A leucine set between two acidic residues in a surface loop is the most distinctive feature of this site, which continues onto neighbouring strands carrying both positive and negative charges. The target is a Nocardia protein of the polyketide cyclase/dehydrase and lipid transport family, possibly a single domain of it, and the binder is an antibody Fv. Nothing here is measured at the bench: every structure is modelled and every effect is judged by computation.

Target sequence: MRVRAFKRVALPIDVVWAALADHEGMSDWSPGVTVTLERDGDLERNGVGAVRCVRGPGIVLREEVTGYERDRWLAYRLVSGLPLRGYRGEVFLSRCDEETAITWTLMCENRSALVRFGLGLYANIFINALVRTARRGTLVRK

Starting Fv sequence: VH: EVQLVESGGGLVQPGGSLRLSCAASGFTVNRYAMVWVRQAPGKGLEWVAFIISEEDDTYYADTMKGRFTISRDNSKNTLYLQMNSLRAEDTAVYYCTRLFDDDYGKGVWGQGTLVTVSS VL: DIQMTQSPSSLSASVGDRVTITCSASSSRRYAYWYQQKPGKSPKPWIYRTDTLESGVPSRFSGSGSGTDFTLTISSLQPEDFATYYCQHHRPGSLTFGQGTKVEIK

Predicted structure:
């Protein structure tokens, strides 16, 4: 199955990317959630092969970065922490006039309506948290 | 099509300087890790320097000891290697390459440019 | 920095032979990458992430390994396979090539 969240924001694409690609900076996206890198990427620390550990109330997730293109695309897959088969996420950024279009897609092989609803909820939570964090980044942008 | 073309090689005296260029087409250089690799005549491959997309961080092989500088100009889609204080052991064919580091596309190597350091 | 040692440095083989090239790292590596180079040509990417063939690489090639030891195998050597093969690894801040293995006709 596949669920998608979409948002257009009046922010430069490189500012949105900086927030998206900073895995450990995701700890500032939500109270009570911490994110650490358990493994650096194969060449770029936050790039392909990186494994991030997301710790929240009653949950520990491990996700591996599988795609990493500056200002365009981040992809990742679940390593452990949820009973989902083939769970993966993709975030695409594109320039739309003076805005950035963000598409966050979550996918898995499960077919449960409850799973679909939960993924839809999480996709919207994640995209809103990204935008909020990216806006704070604008205040320090040179 | 994806291409890398090196230029700027030639004959230079020891202690001299040279700047190599690598013009890219078919992709945007600042989106990928880019590498300079050299090969001395009859010898193996040796990495020289690489630049990654994360904040344009740069890394150098220990043997280069601050003599070489990798950079890129995104407006020209071009990678550079500034070589200073050249020595005879720097004589080699210099290749630029896009690393094999994700599922996006296959690795790409240029044809190389020869640098000869001789009196 | 990490040392990578290929074995053998060179070998002579006949068409049809099974050829195995090994690459040993001084510390554990997640993946190895392999390149083929013919005289006067640029290296060509050959095998990535230890065991995945690049597009256009014949199925007689295979890669395997983990930890410190990686191999490239040619199941039945063909005339076009006579070349030098390099292994390579990388991590943040570091990139290393093996010294190469020259495969020659017997």
């Amino acid at each position: 199955m596949r669920v998608r969240a979409f948002k257009r924001v009046a922010l430069p694409i490189d500012v949105v990317w900086a927030a998206l690609a900073d895995h450990e900076g995701m700890s500032d996206w939500s109270p009570g959630v911490t994110v650490t890198l358990e493994r650096d990427g194969d060449l770029e620390r936050n790039g392909v092969g990186a494994v991030r550990c997301v710790r929240g109330p009653g949950i520990v997730l491990r996700e591996e970065v599988t795609g990493y293109e500056r200002d365009r695309w981040l992809a990742y897959r679940l390593v452990s922490g949820l009973p989902l088969r083939g769970y993966r996420g993709e975030v695409f950024l594109s320039r739309c006039d003076e805005e950035t279009a963000i598409t966050w897609t979550l996918m898995c092989e499960n077919r449960s309506a409850l799973v679909r609803f939960g993924l839809g909820l999480y996709a919207n939570i994640f995209i809103n948290a990204l935008v909020r964090t990216a806006r704070r980044g604008t205040l320090v942008r040179k | 099509e994806v291409q890398l073309v090196e230029s700027g090689g030639g004959l230079v005296q020891p202690g001299g300087s040279l700047r190599l260029s690598c013009a890219a087409s078919g992709f945007t250089v600042n989106r990928y890790a880019m590498v300079w690799v050299r090969q001395a005549p009859g010898k193996g491959l040796e990495w020289v320097a690489f630049i990654i997309s994360e904040e344009d961080d740069t890394y150098y092989a220990d043997t280069m000891k601050g003599r070489f500088t990798i950079s890129r100009d995104n407006s020209k889609n071009t990678l550079y290697l500034q070589m200073n204080s050249l020595r005879a052991e720097d004589t080699a064919v210099y290749y630029c390459t896009r690393l094999f580091d994700d599922d996006y596309g296959k690795g790409v190597w240029g044809q190389g440019t020869l640098v000869t350091v001789s009196s | 920095d990490i040392q990578m040692t290929q074995s053998p440095s060179s070998l002579s083989a006949s068409v049809g032979d099974r050829v195995t090239i090994t690459c040993s790292a001084s510390s554990s590596r997640r993946y190895a990458y392999w390149y083929q180079q013919k005289p006067g040509k640029s290296p060509k990417p050959w095998i990535y992430r230890t065991d995945t063939l690049e597009s256009g690489v014949p199925s007689r090639f295979s890669g395997s390994g983990s930890g410190t030891d990686f191999t490239l195998t040619i199941s039945s050597l063909q005339p076009e396979d006579f070349a030098t093969y390099y292994c390579q690894h990388h991590r943040p801040g570091s990139l290393t090539f093996g010294q190469g293995t020259k495969v020659e006709i017997k």

Numbering runs sequentially along each chain rather than following an antibody scheme. Binder residues carry the prefix VH or VL, and residues without a prefix belong to the target. In the starting model, the loop leucine, L43, is surrounded by VH A33, VH F50, VH I52, VH L99, VL H90 and VL P92. Its neighbour D42 forms a salt bridge with VL R30, while E44, on its other side, hydrogen-bonds to VH S53.

The first round combines VH A33S in CDR-H1 with VH D56N in CDR-H2, and the predicted effect is strongly negative. The alanine lies against L43 and the aspartate pairs with R70, so the variant puts a hydroxyl beside a hydrophobic group and removes a complementary charge. It cannot be placed reliably on the target, leaving the role of each mutation unclear.

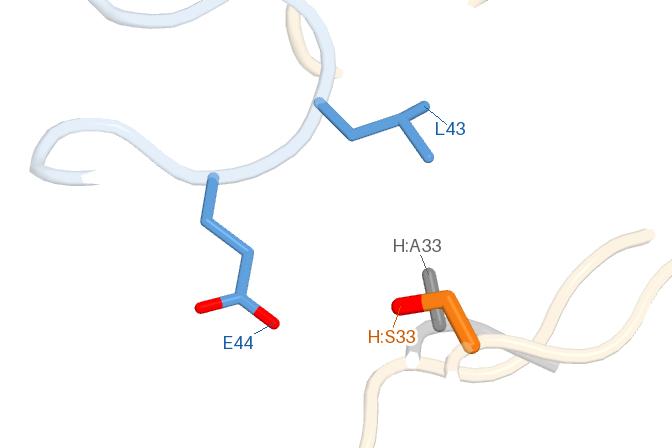
VH A33S near L43 and E44, with the old side chain gray, the new one orange and target residues blue. These views use one predicted model apiece and draw its polar contacts as dashes; the text counts only contacts that most of the models share.

Round two introduces VH N30R in CDR-H1 with VH D101N and VH D102S in CDR-H3, a set predicted to be advantageous. Where the asparagine only grazes R70, the arginine lies along it and forms a salt bridge with D71. VH S102 keeps the contact with V48 without holding a negative charge near E69, while VH N101 remains peripheral. Better charge matching is a plausible explanation, and all three mutations are carried forward.

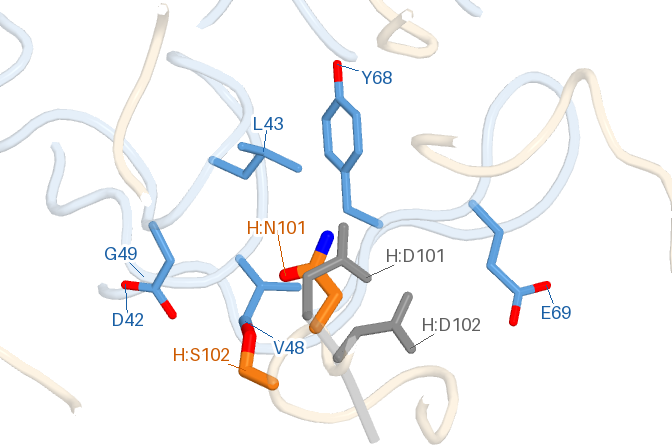
VH D101N and VH D102S with D42, L43, V48, Y68 and E69.

Next come VH I52G, VH F100Y and VH D103L, whose joint predicted effect is positive. The glycine gives up the isoleucine's packing against L43 and E44. However, the tyrosine covers D42, L43 and V48 and hydrogen-bonds to D42, where the phenylalanine has no lasting contact. The leucine rests on V48 and T66, with a main-chain hydrogen bond to the latter. CDR-H3 seems better matched to this partly nonpolar surface, and the variant becomes the best design so far.

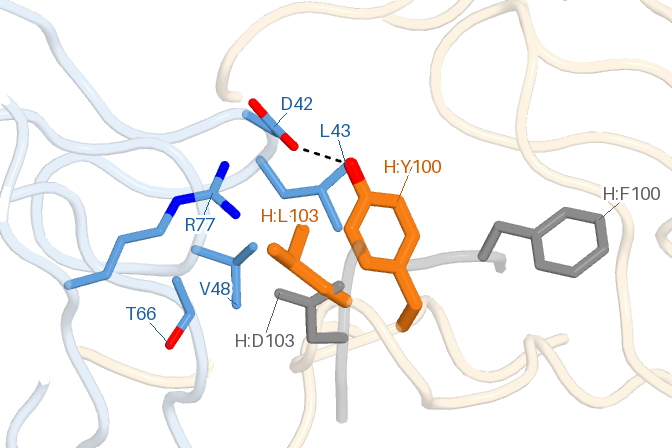
VH F100Y and VH D103L with D42, L43, V48, T66 and R77.

In round four, VH R30S, VH L99V and VL R30G are together predicted to be severely damaging. The valine still reaches L43, but the serine hardly meets R70. In CDR-L1, the glycine loses the salt bridge to D42, a hydrogen bond to the D40 backbone and the contact with R39. Shortening both arginines probably costs useful interface, and the variant is discarded.

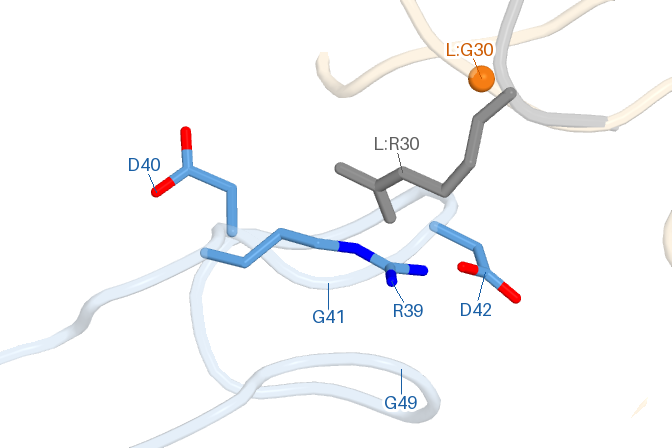
VL R30G with R39, D40, G41, D42 and G49.

VH L99R, VH Y100P and VL Y33R follow, with a sharply negative predicted effect. No dependable complex emerges, so any explanation rests on the earlier contacts. The proline removes the tyrosine's ring and hydroxyl, and VH R99 brings a charge to a position facing L43. The replaced VL Y33 only brushes D42.

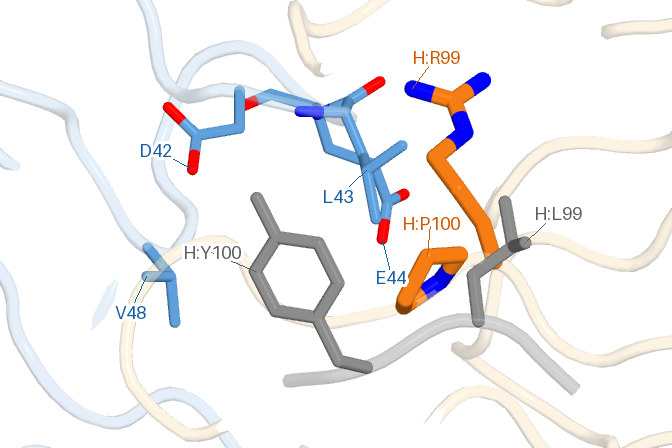
VH L99R and VH Y100P, laid onto the earlier design's pose, with D42, L43, E44 and V48.

Round six tests VH Y32V, VH Y100I and VH S102N, and the combination is predicted to be damaging. VH position 32 stays at the margin of E69. The isoleucine retains none of the tyrosine's contacts, and the asparagine loses the serine's contact, which by now is with W73. Either CDR-H3 loss could account for the decline.

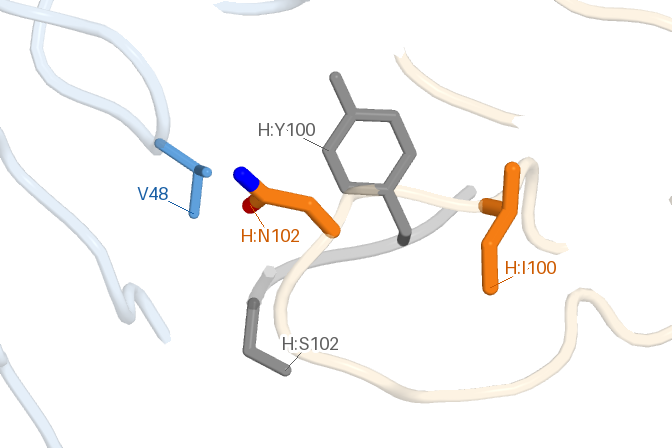
VH Y100I and VH S102N near V48, with the old binder laid onto the new pose.

For VL H90I and VL P92R, both in CDR-L3, the predicted effect is positive. The isoleucine meets L43 as the histidine does, but with a wholly nonpolar side chain. The arginine exchanges the proline's contact with L43 for a salt bridge to D40, despite the nearby positive charge of R45. This pairing appears to suit a loop that is both hydrophobic and acidic, and both mutations are kept.

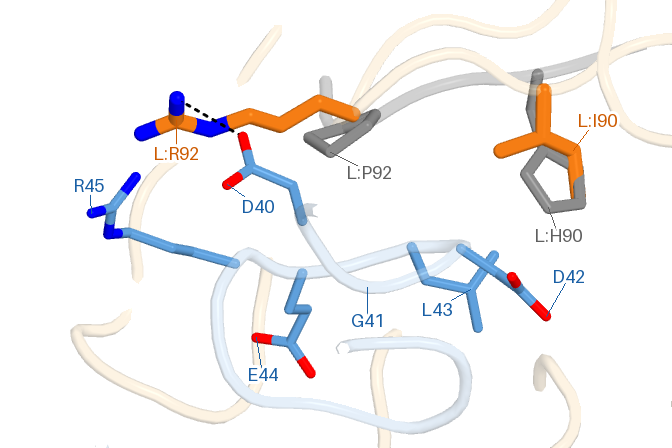
VL H90I and VL P92R with the target loop from D40 to R45.

Round eight pairs VH L99G with VH G107F in CDR-H3, an exchange predicted to be advantageous. VH position 99 largely withdraws from L43, and the new phenylalanine reaches it from a position that previously makes no stable contact. VH F50 also returns to L43, and VH A33 settles against E44. Removing the leucine may make room for the ring, although neither mutation is tested alone. This is now the best design so far.

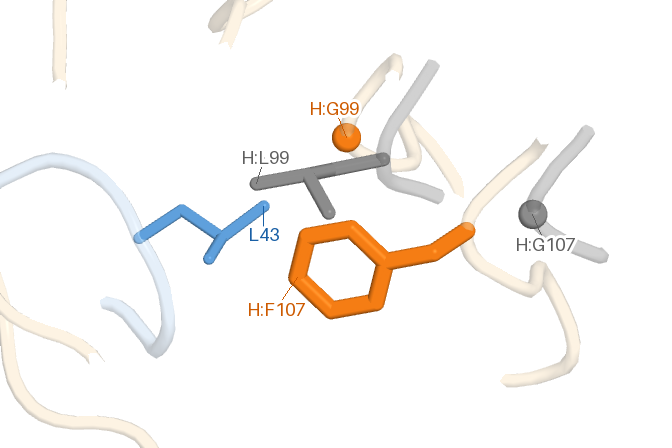
VH L99G and VH G107F around L43.

The set VH R31K, VL I90K and VL R92H is predicted to be damaging. VH K31 preserves the arginine's salt bridge to E69 but loses its contacts with R70 and R72, including a hydrogen bond to the R70 backbone. VL K90 sets a charged side chain against D42 and L43, and VL H92 disengages, forfeiting the D40 salt bridge. The arginines may therefore contribute reach and contact surface as well as charge.

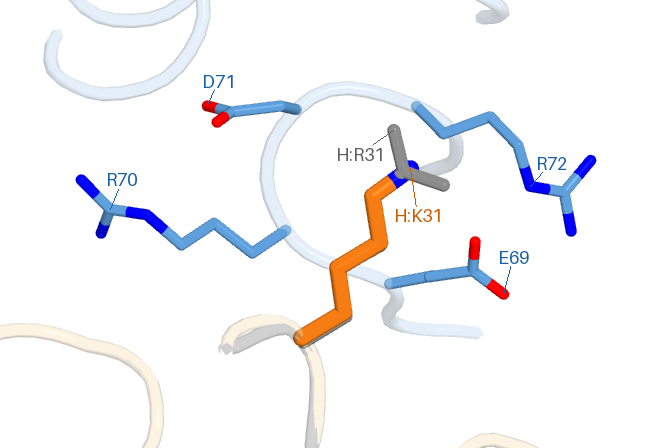
VH R31K with E69, R70, D71 and R72.

Round ten brings VH F50I and VH S102M, and the predicted effect is heavily negative. The mutations replace an aromatic ring beside L43 and lengthen a small residue beside W73. Poorer fit at either place is conceivable, but the modelled complex is too uncertain to show it.

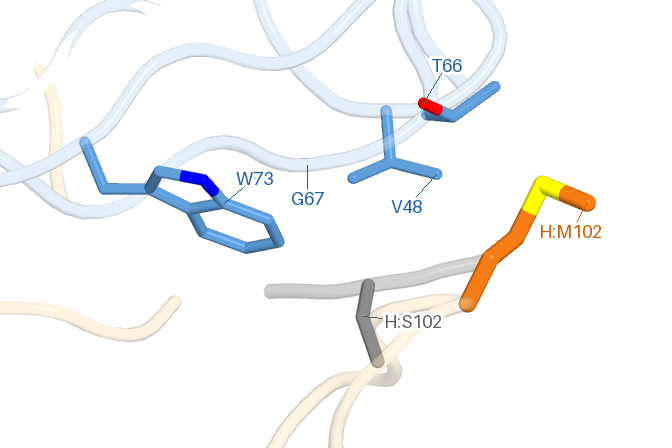
VH S102M with V48, T66, G67 and W73.

Within CDR-H2, VH E54S and VH D57E are predicted to be tolerated. At this stage VH position 54 only skims E44 and R70, whether it holds glutamate or serine. VH E57 gains contact with E44 and a hydrogen bond to the R45 backbone, but remains a negative charge beside another. With no net gain, the pair is not adopted.

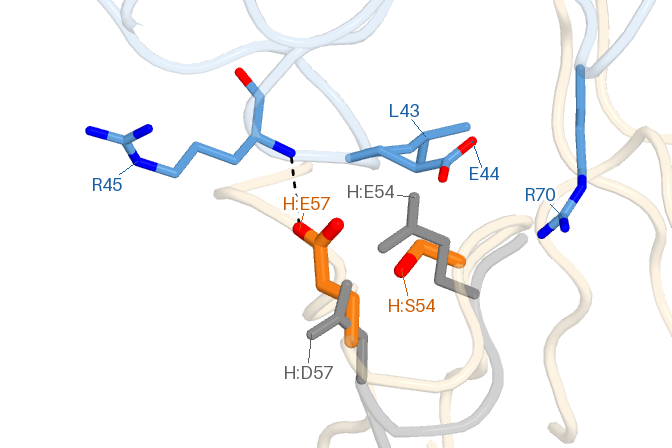
VH E54S and VH D57E with L43, E44, R45 and R70.

Round twelve combines VH D57E with VL R91K and is predicted to be neutral. The glutamate makes the same added contacts, again without evident benefit, perhaps because the repulsion from E44 persists. In CDR-L3, the lysine is as marginal to D42 as the arginine it replaces.

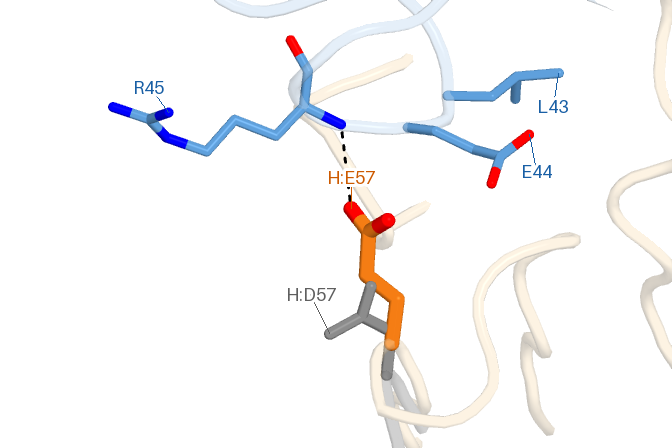
VH D57E with L43, E44 and R45.

When VL R91K is joined by VL L95F, the prediction is essentially unchanged. The phenylalanine reaches L43, which the leucine does not, while the salt bridge between VL R30 and D42 disappears. These shifts may offset each other, or L43 may already be adequately covered. The best design so far stands.

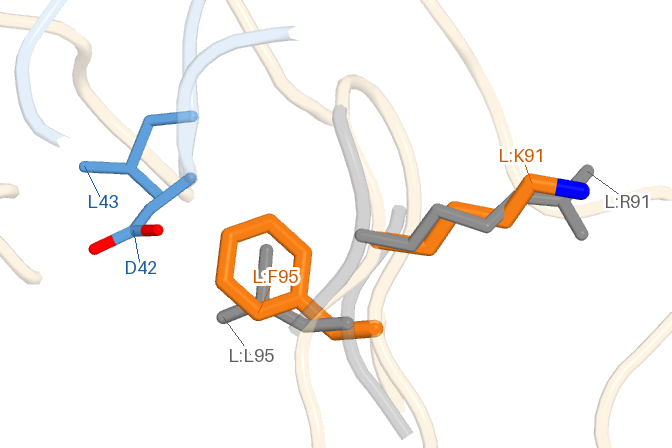
VL R91K and VL L95F with D42 and L43.

Round fourteen applies VH R31H, VH F50Y and VH S102L, which are predicted to be very damaging. The histidine holds on to R70 but loses E69 and R72. The tyrosine stays against L43 and adds a hydrogen bond to its backbone, while the leucine leaves W73 for T66. New hydrogen bonds evidently do not guarantee a better design. Every enlargement of VH S102 so far accompanies a decline, though always alongside other mutations.

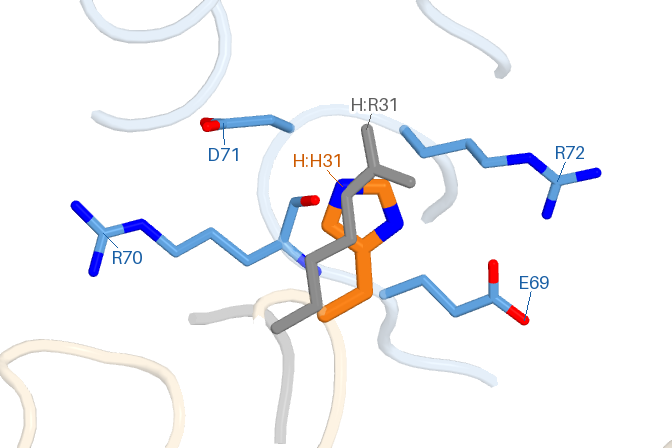
VH R31H with E69, R70, D71 and R72.

VH E54Q and VH N101V are predicted to be tolerated. Unlike the glutamate, the glutamine engages W17 and Y68, and it also makes hydrogen bonds involving the backbone with E44 and R70. The valine keeps the asparagine's main-chain bond to Y68 and adds contact with Y68 and E69. The contacts do not explain why this brings no improvement, and neither mutation is retained.

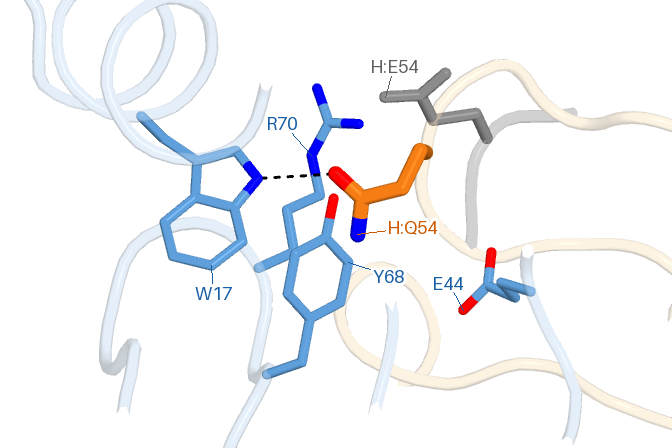
VH E54Q with W17, E44, Y68 and R70.

In round sixteen, VH S53T and VH Y100L have a negative predicted effect. The threonine preserves the hydrogen bonds to E44 and extends to R70. The leucine, however, loses D42 and V48 and scarcely reaches L43. As with isoleucine earlier, an aliphatic side chain fails to reproduce the tyrosine's contacts, making this the likelier cause.

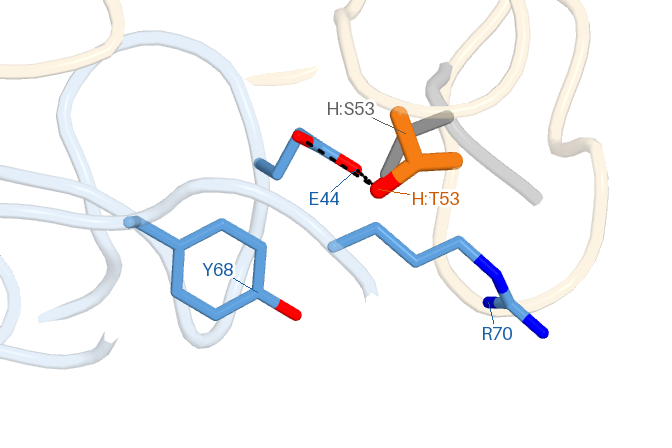
VH S53T with E44, Y68 and R70.

VL R30Q with VL G93S is predicted to make little difference, and is not carried forward. The glutamine gives up the salt bridge to D42 but hydrogen-bonds to R39, replacing a close approach of like charges. VL position 93 stays at the fringe of L43. Set beside the earlier glycine variant, this suggests that a long polar side chain may suffice at VL position 30.

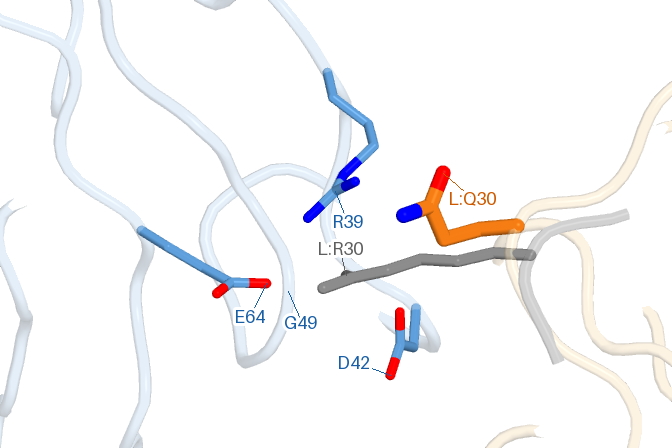
VL R30Q with R39, D42, G49 and E64.

The best design overall is the one from round eight, which has a confidently modelled interface and is predicted to be far better than the start. It carries N30R, I52G, L99G, F100Y, D101N, D102S, D103L and G107F in VH, and H90I and P92R in VL.

Final Fv sequence: VH: EVQLVESGGGLVQPGGSLRLSCAASGFTVRRYAMVWVRQAPGKGLEWVAFIGSEEDDTYYADTMKGRFTISRDNSKNTLYLQMNSLRAEDTAVYYCTRGYNSLYGKFVWGQGTLVTVSS VL: DIQMTQSPSSLSASVGDRVTITCSASSSRRYAYWYQQKPGKSPKPWIYRTDTLESGVPSRFSGSGSGTDFTLTISSLQPEDFATYYCQHIRRGSLTFGQGTKVEIK

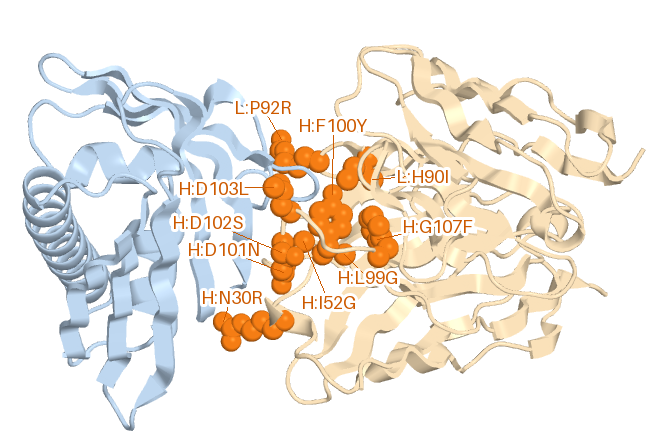
The final complex, with the target pale blue, the binder pale orange and side chains that differ from the start as orange spheres.

For this target, the predictions favor enclosing L43 with aromatic and aliphatic side chains, here VH F50, VH Y100, VH F107 and VL I90, with glycine at VH 99 perhaps providing space. Tyrosine at VH 100 has the most consistent support, since it covers L43 and V48 while hydrogen-bonding to D42. The surrounding acids are best met by polar partners: VL R92 for D40, VH R31 for E69 and a hydroxyl at VH 53 for E44. Along the strand, the models favor leucine at VH 103 against T66 and V48, and a small serine at VH 102 beside W73.

The same predictions argue against replacing VH Y100 or VH F50, enlarging VH S102, shortening the contacting arginines to small residues, substituting VH R31 or VL R92, and adding charge to the hydrophobic cluster around L43. VH 54, VH 57, VH 101, VL 91, VL 93 and VL 95 appear more permissive. Because every round changes several residues at once, these preferences are inferences, firmest where different variants at one position agree.